Side-chain swaps in a minibinder against a DUF3231 family protein

The target is a DUF3231 family protein from Bacillales, or possibly one domain of it.

Target sequence: MPSSIDFIHDKQYMKGSTILGQKRLLNTIEFGVLYRAFESNITGMQLMKGFAQCAKDKDVQKYFSKGLELSKEIILENEGILIESNIQPPSTPGGTVTSSTIAPFSDRLMLFCNYLLGSFSLGGQGFSATFLWRNDLITKIGVQAKDIFEYTREGAALLMSKGWIEEPPKMDL

The binder has 75 residues and starts from this sequence: SSWLVKGLKDSLIEIAEAQEKYPDYAFSYNIVINIIEAKLEYMKAAGVNSPEFKETMEMLKKVRKRNDELLEALN

In silico complex, binder last:
């Protein structure tokens, strides 16, 4: 059982290079952040695939298709990082949704739930991102978070244009 | 009171109705129920405790229980 705790002694830890020019191994915090991001995007991809096939409204269909493509890009990038680090990506996302098994949800329900999922994704990534000390990781995760943020804001705008989101109480000014 | 609680409640009502009409989609319901539950649990941890919130939490329990029965039937 390892019994020692060592201190990081040099900010070169953030560059992530060994003497031989190889990238240093992920620490356990970096692993956890990347693994969670990978799982979250697999779940999101499967959900948006099903939602895109079931949506009735053209704008809603296009929105989910865009989200599907974004999730695919993120999944491929994170898979590459895990494999480069000799970590097997998760083989099975939680739950399975196919086009033949997706329920006939209303477009409002699908878009509302997708908005909640985007918000959860951003909250988790933003909170954890300051612990990605290897510079190449924070750069990649930062771009992913920006893309998810922009996508999620587009979802809020779509909910508003369709009249599917109630105004929160106003502040009395 | 909260617009978010009402949206979550309306979503659970839609799911409950769908469970009656289309029981074979329990895997799809499970995914959406998990999303709704995660948000409700976050709000609970943040101290939300209105009567509408409590009603919505009770509705979540009923919808999940029903969905577990449907998932068992699909095995």
């Amino acid at each position: 059982m390892p019994s020692s705790i060592d201190f990081i002694h040099d900010k070169q830890y953030m560059k992530g290079s060994t003497i031989l020019g190889q990238k240093r191994l992920l620490n356990t915090i970096e692993f956890g952040v990347l693994y969670r991001a990978f799982e979250s995007n697999i779940t999101g991809m499967q959900l948006m695939k099903g939602f895109a096939q079931c949506a009735k409204d053209k704008d809603v269909q296009k929105y989910f298709s865009k989200g599907l493509e974004l999730s695919k890009e993120i999944i491929l990038e994170n898979e590459g990082i895990l494999i480069e680090s000799n970590i097997q990506p998760p083989s099975t996302p939680g739950g399975t949704v196919t086009s033949s098994t997706i329920a006939p949800f209303s477009d409002r329900l699908m878009l509302f739930c997708n908005y909640l999922l985007g918000s959860f994704s951003l909250g988790g990534q933003g909170f954890s991102a300051t612990f990605l000390w290897r510079n190449d990781l924070i750069t990649k995760i930062g771009v992913q978070a920006k893309d998810i943020f922009e996508y999620t804001r587009e979802g809020a705008a779509l909910l508003m244009s369709k009249g599917w989101i109630e105004e929160p109480p106003k502040m009395d000014l | 009171s909260s617009w978010l609680v009402k949206g979550l409640k309306d979503s659970l009502i839609e799911i409950a109705e769908a469970q009656e009409k289309y029981p074979d989609y329990a895997f799809s319901y499970n995914i959406v129920i998990n999303i709704i539950e995660a948000k409700l649990e976050y709000m609970k941890a943040a101290g939300v405790n209105s009567p509408e919130f409590k009603e919505t939490m009770e509705m979540l329990k009923k919808v999940r229980k029903r969905n577990d029965e449907l998932l068992e039937a699909l095995n």

The site on the target comprises a loop from Ile102 to Ser106, a largely nonpolar helical face from Arg108 to Phe120, and a second loop around Glu166. The binder meets it with its first two helices. Every structure and outcome here is computed, and none is measured. Each variant is compared with the parent sequence, the best design up to that point.

1. Basically, Ser28Ile pushes predicted binding downward. In the binder's second helix, Ser28 hydrogen-bonds to the backbone of target Thr101 and Ala103 and rests against Ile102 and Phe105. Branched isoleucine may fit poorly against this loop, but the variant cannot be placed reliably, so the cause is uncertain.

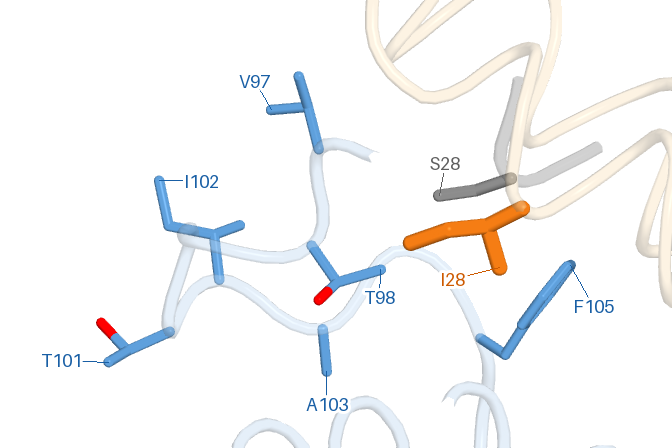
Ser28Ile beside target Thr101, Ile102, Ala103 and Phe105, with the old side chain gray, the new one orange and target residues blue. These views use one predicted model apiece and draw its polar contacts as dashes; a bond that most other predictions lack is treated as absent in the text.

2. The binder with Ala18Leu is a far stronger predicted hit than the parent sequence. Ala18, in the first helix, makes no consistent contact, whereas leucine reaches target Pro104 and Phe105. Covering these nonpolar rings apparently outweighs losses elsewhere, including the hydrogen bond from Ser28 to target Thr101. The swap is carried forward.

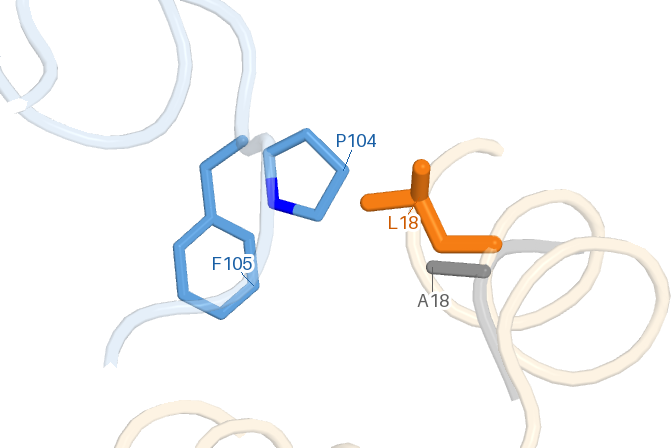
Ala18Leu with target Pro104 and Phe105.

3. Trp3Ile + Lys39Trp is expected to leave affinity roughly intact. Near the start of the first helix, Ile3 exchanges target Ile165 for Glu167 while keeping Glu166 and Pro168. In the second helix, Trp39 adds target Ser119 to lysine's contacts with Leu116 and Phe120. The rearrangement brings no net advantage, and neither swap is kept.

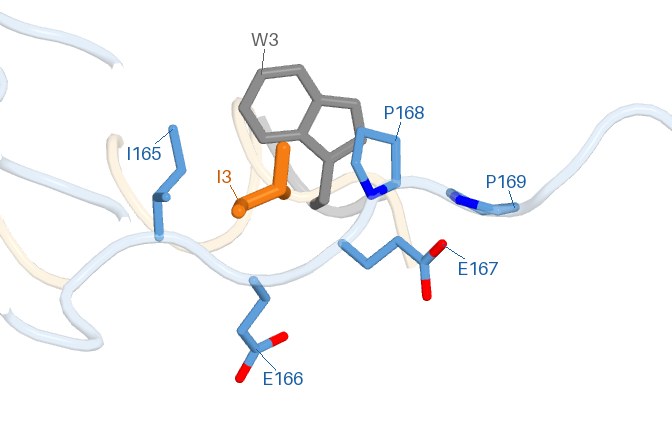
Trp3Ile along target residues Ile165 to Pro169.

4. Asp10Gly + Glu14Asp leaves the binder's modelled hold far looser. In the first helix, Asp10 only grazes target Arg108, but Glu14 hydrogen-bonds to the backbone and side chain of target Ser106. Aspartate may be too short for those bonds, and glycine may destabilize the helix. No trustworthy complex emerges to distinguish these possibilities.

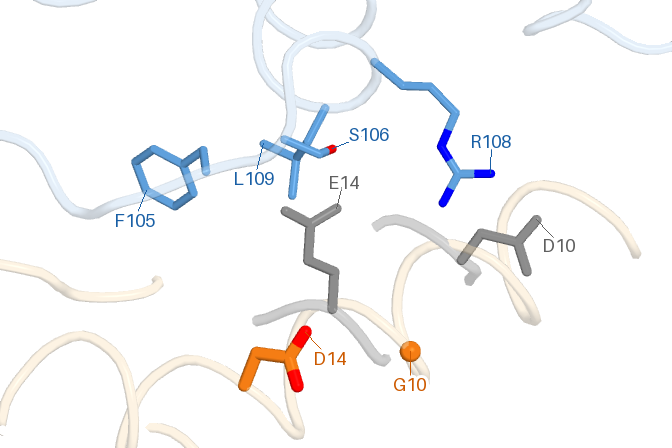
Asp10Gly + Glu14Asp, overlaid on the parent pose, near target Ser106, Arg108 and Leu109.

5. Leu8Tyr + Tyr22Trp pushes predicted binding sharply downward. Leu8 in the first helix lies against target Phe112, and Tyr22 in the binder's connecting loop against target Pro104. Either larger replacement could crowd its partner, although the variant's position is too uncertain to tell.

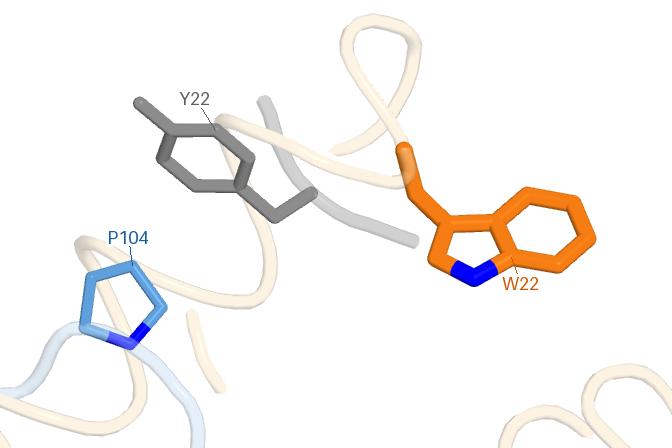
Tyr22Trp, overlaid on the parent pose, beside target Pro104.

6. The binder with Gly7Ala + Lys39Gln is a stronger predicted hit. Gly7, in the first helix, scarcely reaches target Phe112, while alanine's methyl group settles against it. Gln39 preserves the contacts with target Leu116 and Phe120, and binder Val32 and Ile35 both gain target Cys113. Alanine plausibly fills a gap and steadies the helix, but the swaps are not tested separately. Both enter the parent sequence.

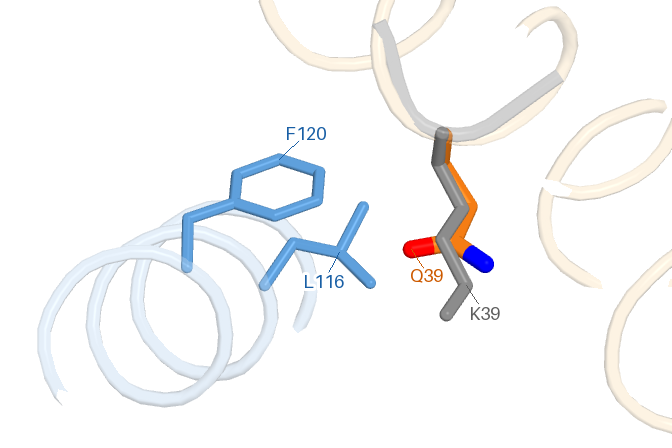
Lys39Gln with target Leu116 and Phe120.

7. Tyr22Ile + Val32Glu is expected to lower affinity greatly. Ile22 still meets target Pro104, though binder Leu18 no longer does. In the second helix, Glu32 keeps valine's contacts with target Phe105 and Cys113 but loses Leu109. A charge in this nonpolar patch is probably costly, and removing the tyrosine ring may also matter.

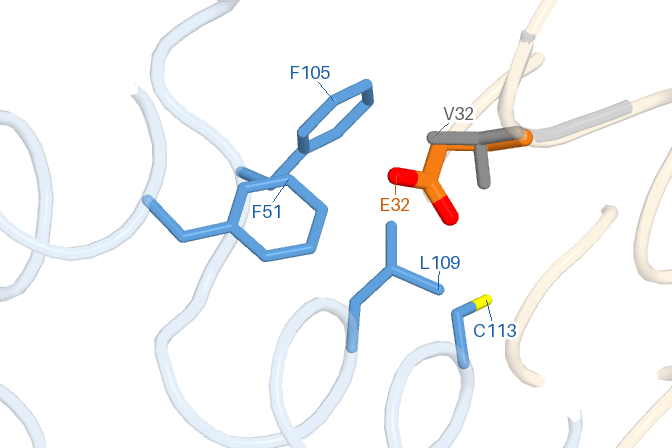
Val32Glu among target Phe51, Phe105, Leu109 and Cys113.

8. Ile35Tyr leaves the computed hold much looser. Ile35, in the second helix, sits against target Cys113, Leu116 and Leu117, and tyrosine trades Leu116 for Leu47. Binder Leu18 and Val32 also lose target Pro104 and Leu109, respectively, suggesting that the large ring shifts the binder in its site.

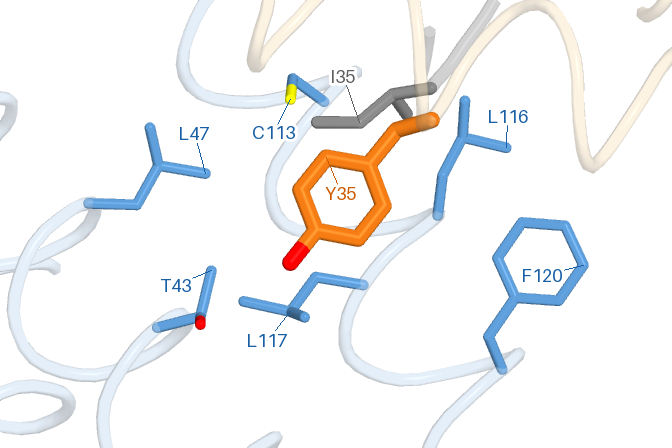
Ile35Tyr among target Leu47, Cys113, Leu116 and Leu117.

9. Basically, Trp3Tyr + Leu18His pushes predicted binding far downward. Tyr3 touches target Pro168 in place of Ile165. His18 retains leucine's partners and adds a hydrogen bond to the backbone of target Pro104, while binder Ser28 and Val32 lose some packing. A polar ring may suit this surface less well than leucine, though either swap could be responsible.

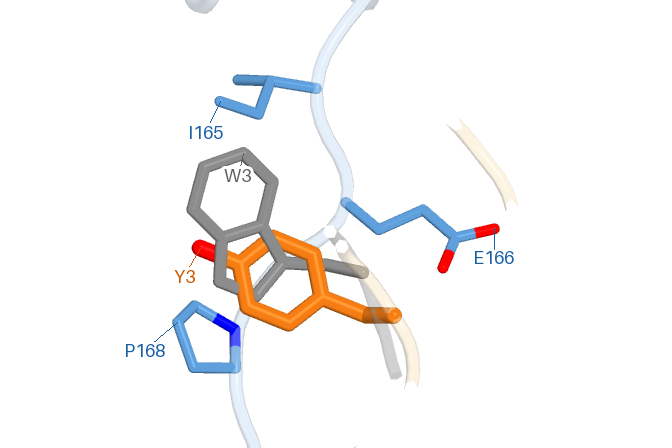
Trp3Tyr with target Ile165, Glu166 and Pro168.

10. The binder with Leu18Lys is a weaker predicted hit. Where leucine lies firmly against target Pro104 and Phe105, lysine merely brushes them and Ser106. Its charged tip probably prefers water, leaving the rings less well covered.

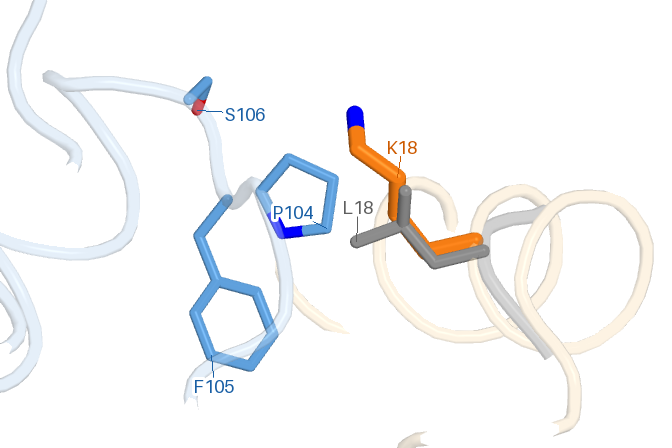
Leu18Lys near target Pro104, Phe105 and Ser106.

11. Ala7Asp + Leu18Glu is expected to lower affinity. Asp7 stays against target Phe112 and hydrogen-bonds to the backbone of Glu166, but also approaches that residue's negative charge. Glu18 only skims target Ala103 and Pro104. Repulsion, the loss of leucine's packing, or both appear to outweigh the new bonding, which includes backbone bonds from binder Leu4 and Lys6 to target Glu166.

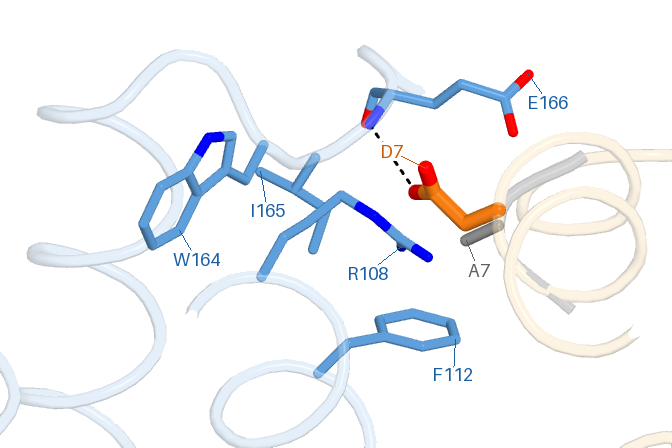
Ala7Asp near target Arg108, Phe112 and Glu166.

12. Leu4Gln + Leu8Glu leaves the modelled hold far looser. Both first-helix leucines bear on target Phe112 in the parent sequence, and the variant finds no dependable placement. Polar side chains are presumably poor substitutes around this aromatic ring, though their separate effects are unknown.

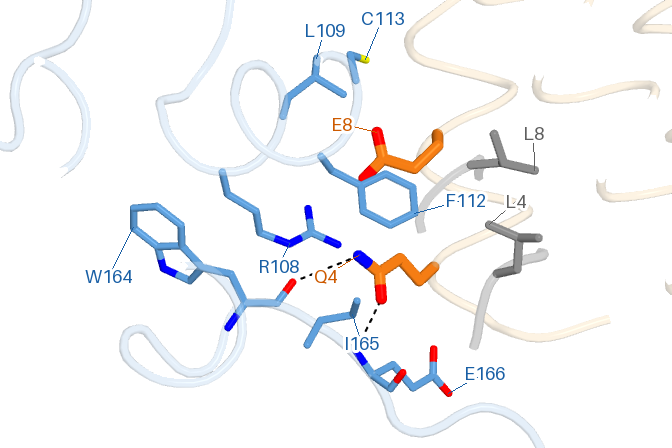
Leu4Gln + Leu8Glu near target Leu109, Phe112, Trp164 and Ile165.

13. Glu14Gln + Ser28Asp pushes predicted binding steeply downward. Gln14 keeps the hydrogen bonds to target Ser106 but, being neutral, forfeits the salt bridge to target Arg108, which also loses its bond to binder Ser11. Asp28 still bonds to the backbone of target Ala103 but leaves Ile102. The missing charge pair is a plausible cause, although Asp28 may contribute.

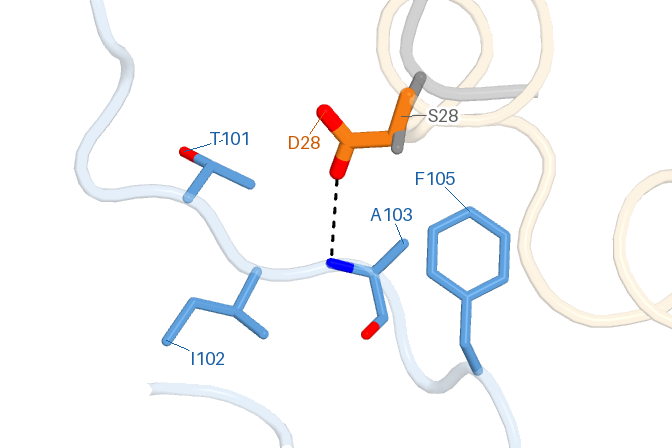
Ser28Asp beside target Thr101, Ile102, Ala103 and Phe105.

14. The binder with Leu4Val + Gln39Asn is a weaker predicted hit. Both swaps shorten a side chain. Val4 hardly reaches leucine's partner, target Phe112, whereas Asn39 retains target Leu116 and Phe120. The contacts therefore point to position 4, without isolating it.

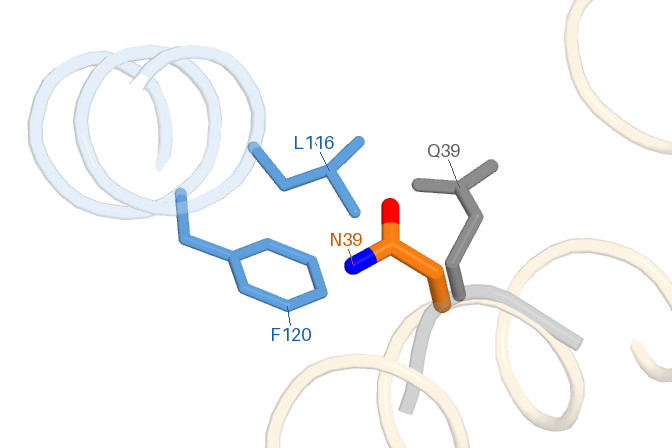
Gln39Asn with target Leu116 and Phe120.

15. Leu18Tyr is expected to lower affinity greatly. Tyrosine keeps target Pro104 and Phe105 and adds hydrogen bonds to the backbone of Pro104 and Ser106. However, binder Trp3 loses target Glu166, and binder Val32 loses target Leu109. As with histidine, added bonding here may not make up for a poorer fit.

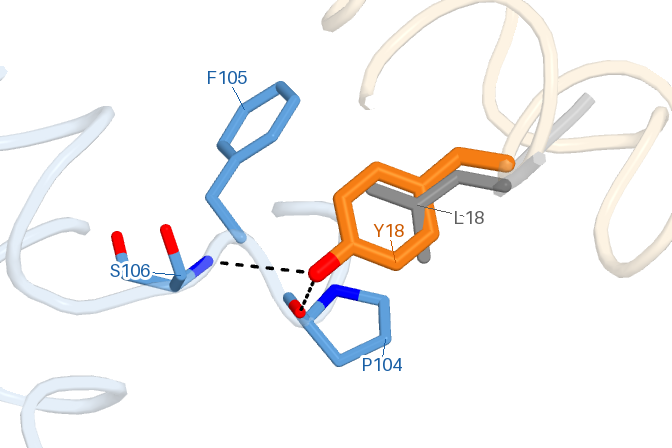
Leu18Tyr near target Pro104, Phe105 and Ser106.

16. Ser28Glu + Val32Pro leaves the computed hold about as it was. Glu28 touches only target Ala103, without serine's hydrogen bond, and Pro32 keeps target Phe105 but gives up Leu109 and Cys113. The contacts do not explain why these losses are tolerated. The parent sequence stays unchanged.

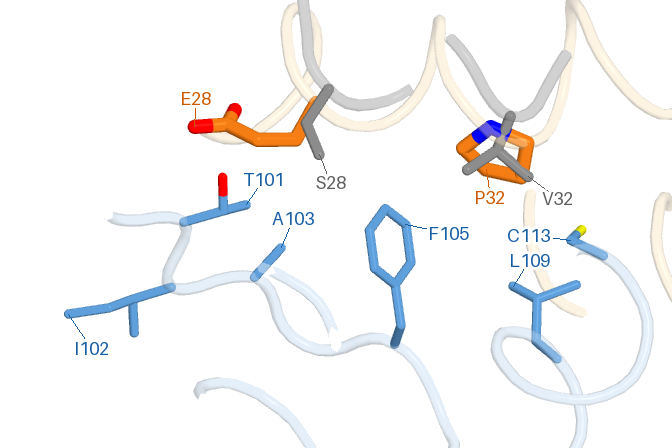
Ser28Glu + Val32Pro near target Ala103, Phe105, Leu109 and Cys113.

17. Basically, Ser28Pro + Tyr42Arg pushes predicted binding upward. Pro28 gives up the hydrogen bond to target Ala103 but extends serine's packing to Ser100 and Thr101. Proline is often accommodated near the start of a helix, as it is here. Farther along that helix, where Tyr42 has no lasting contact, Arg42 hydrogen-bonds to target Ser119 and lies against Phe120. Either swap may supply the gain, and both are kept.

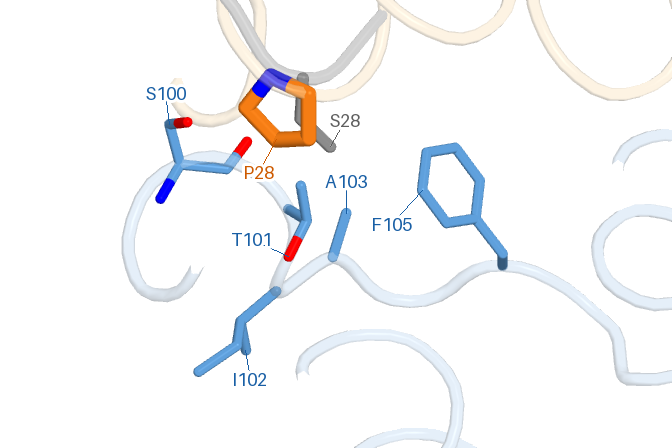
Ser28Pro beside target Ser100, Thr101, Ile102, Ala103 and Phe105.

The best design overall is Gly7Ala + Ala18Leu + Ser28Pro + Lys39Gln + Tyr42Arg. Its interface is confidently modelled, and it is predicted to bind far better than the starting design.

Final sequence: SSWLVKALKDSLIEIAELQEKYPDYAFPYNIVINIIEAQLERMKAAGVNSPEFKETMEMLKKVRKRNDELLEALN

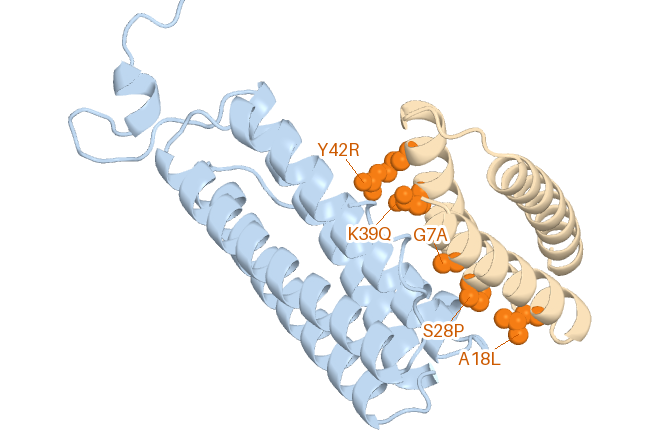
The whole final complex, with the target pale blue, the binder pale orange and side chains that differ from the start as orange spheres.

The predictions favor closely fitted nonpolar side chains along both binder helices. The clearest case is leucine at position 18, over target Pro104 and Phe105, where alanine, lysine and tyrosine each fare worse. Isoleucine at 35 likewise suits target Cys113, Leu116 and Leu117 much better than tyrosine. Paired swaps suggest, less directly, keeping Leu4, Ala7 and Leu8 around target Phe112, Tyr22 on target Pro104, and a small nonpolar residue at 32.

Among polar contacts, the predictions favor glutamate at 14, which has both the reach for target Ser106 and the charge for Arg108. Proline at 28 with arginine at 42 extends the interface in both directions along the second helix, while positions 3 and 39 appear to allow some variety. The changes to avoid are polar rings or charges at 18, a bulky ring at 35, isoleucine at 28, and probably an acid at 32 or polar residues facing target Phe112. On this surface, an extra hydrogen bond is not expected to compensate for disturbed packing.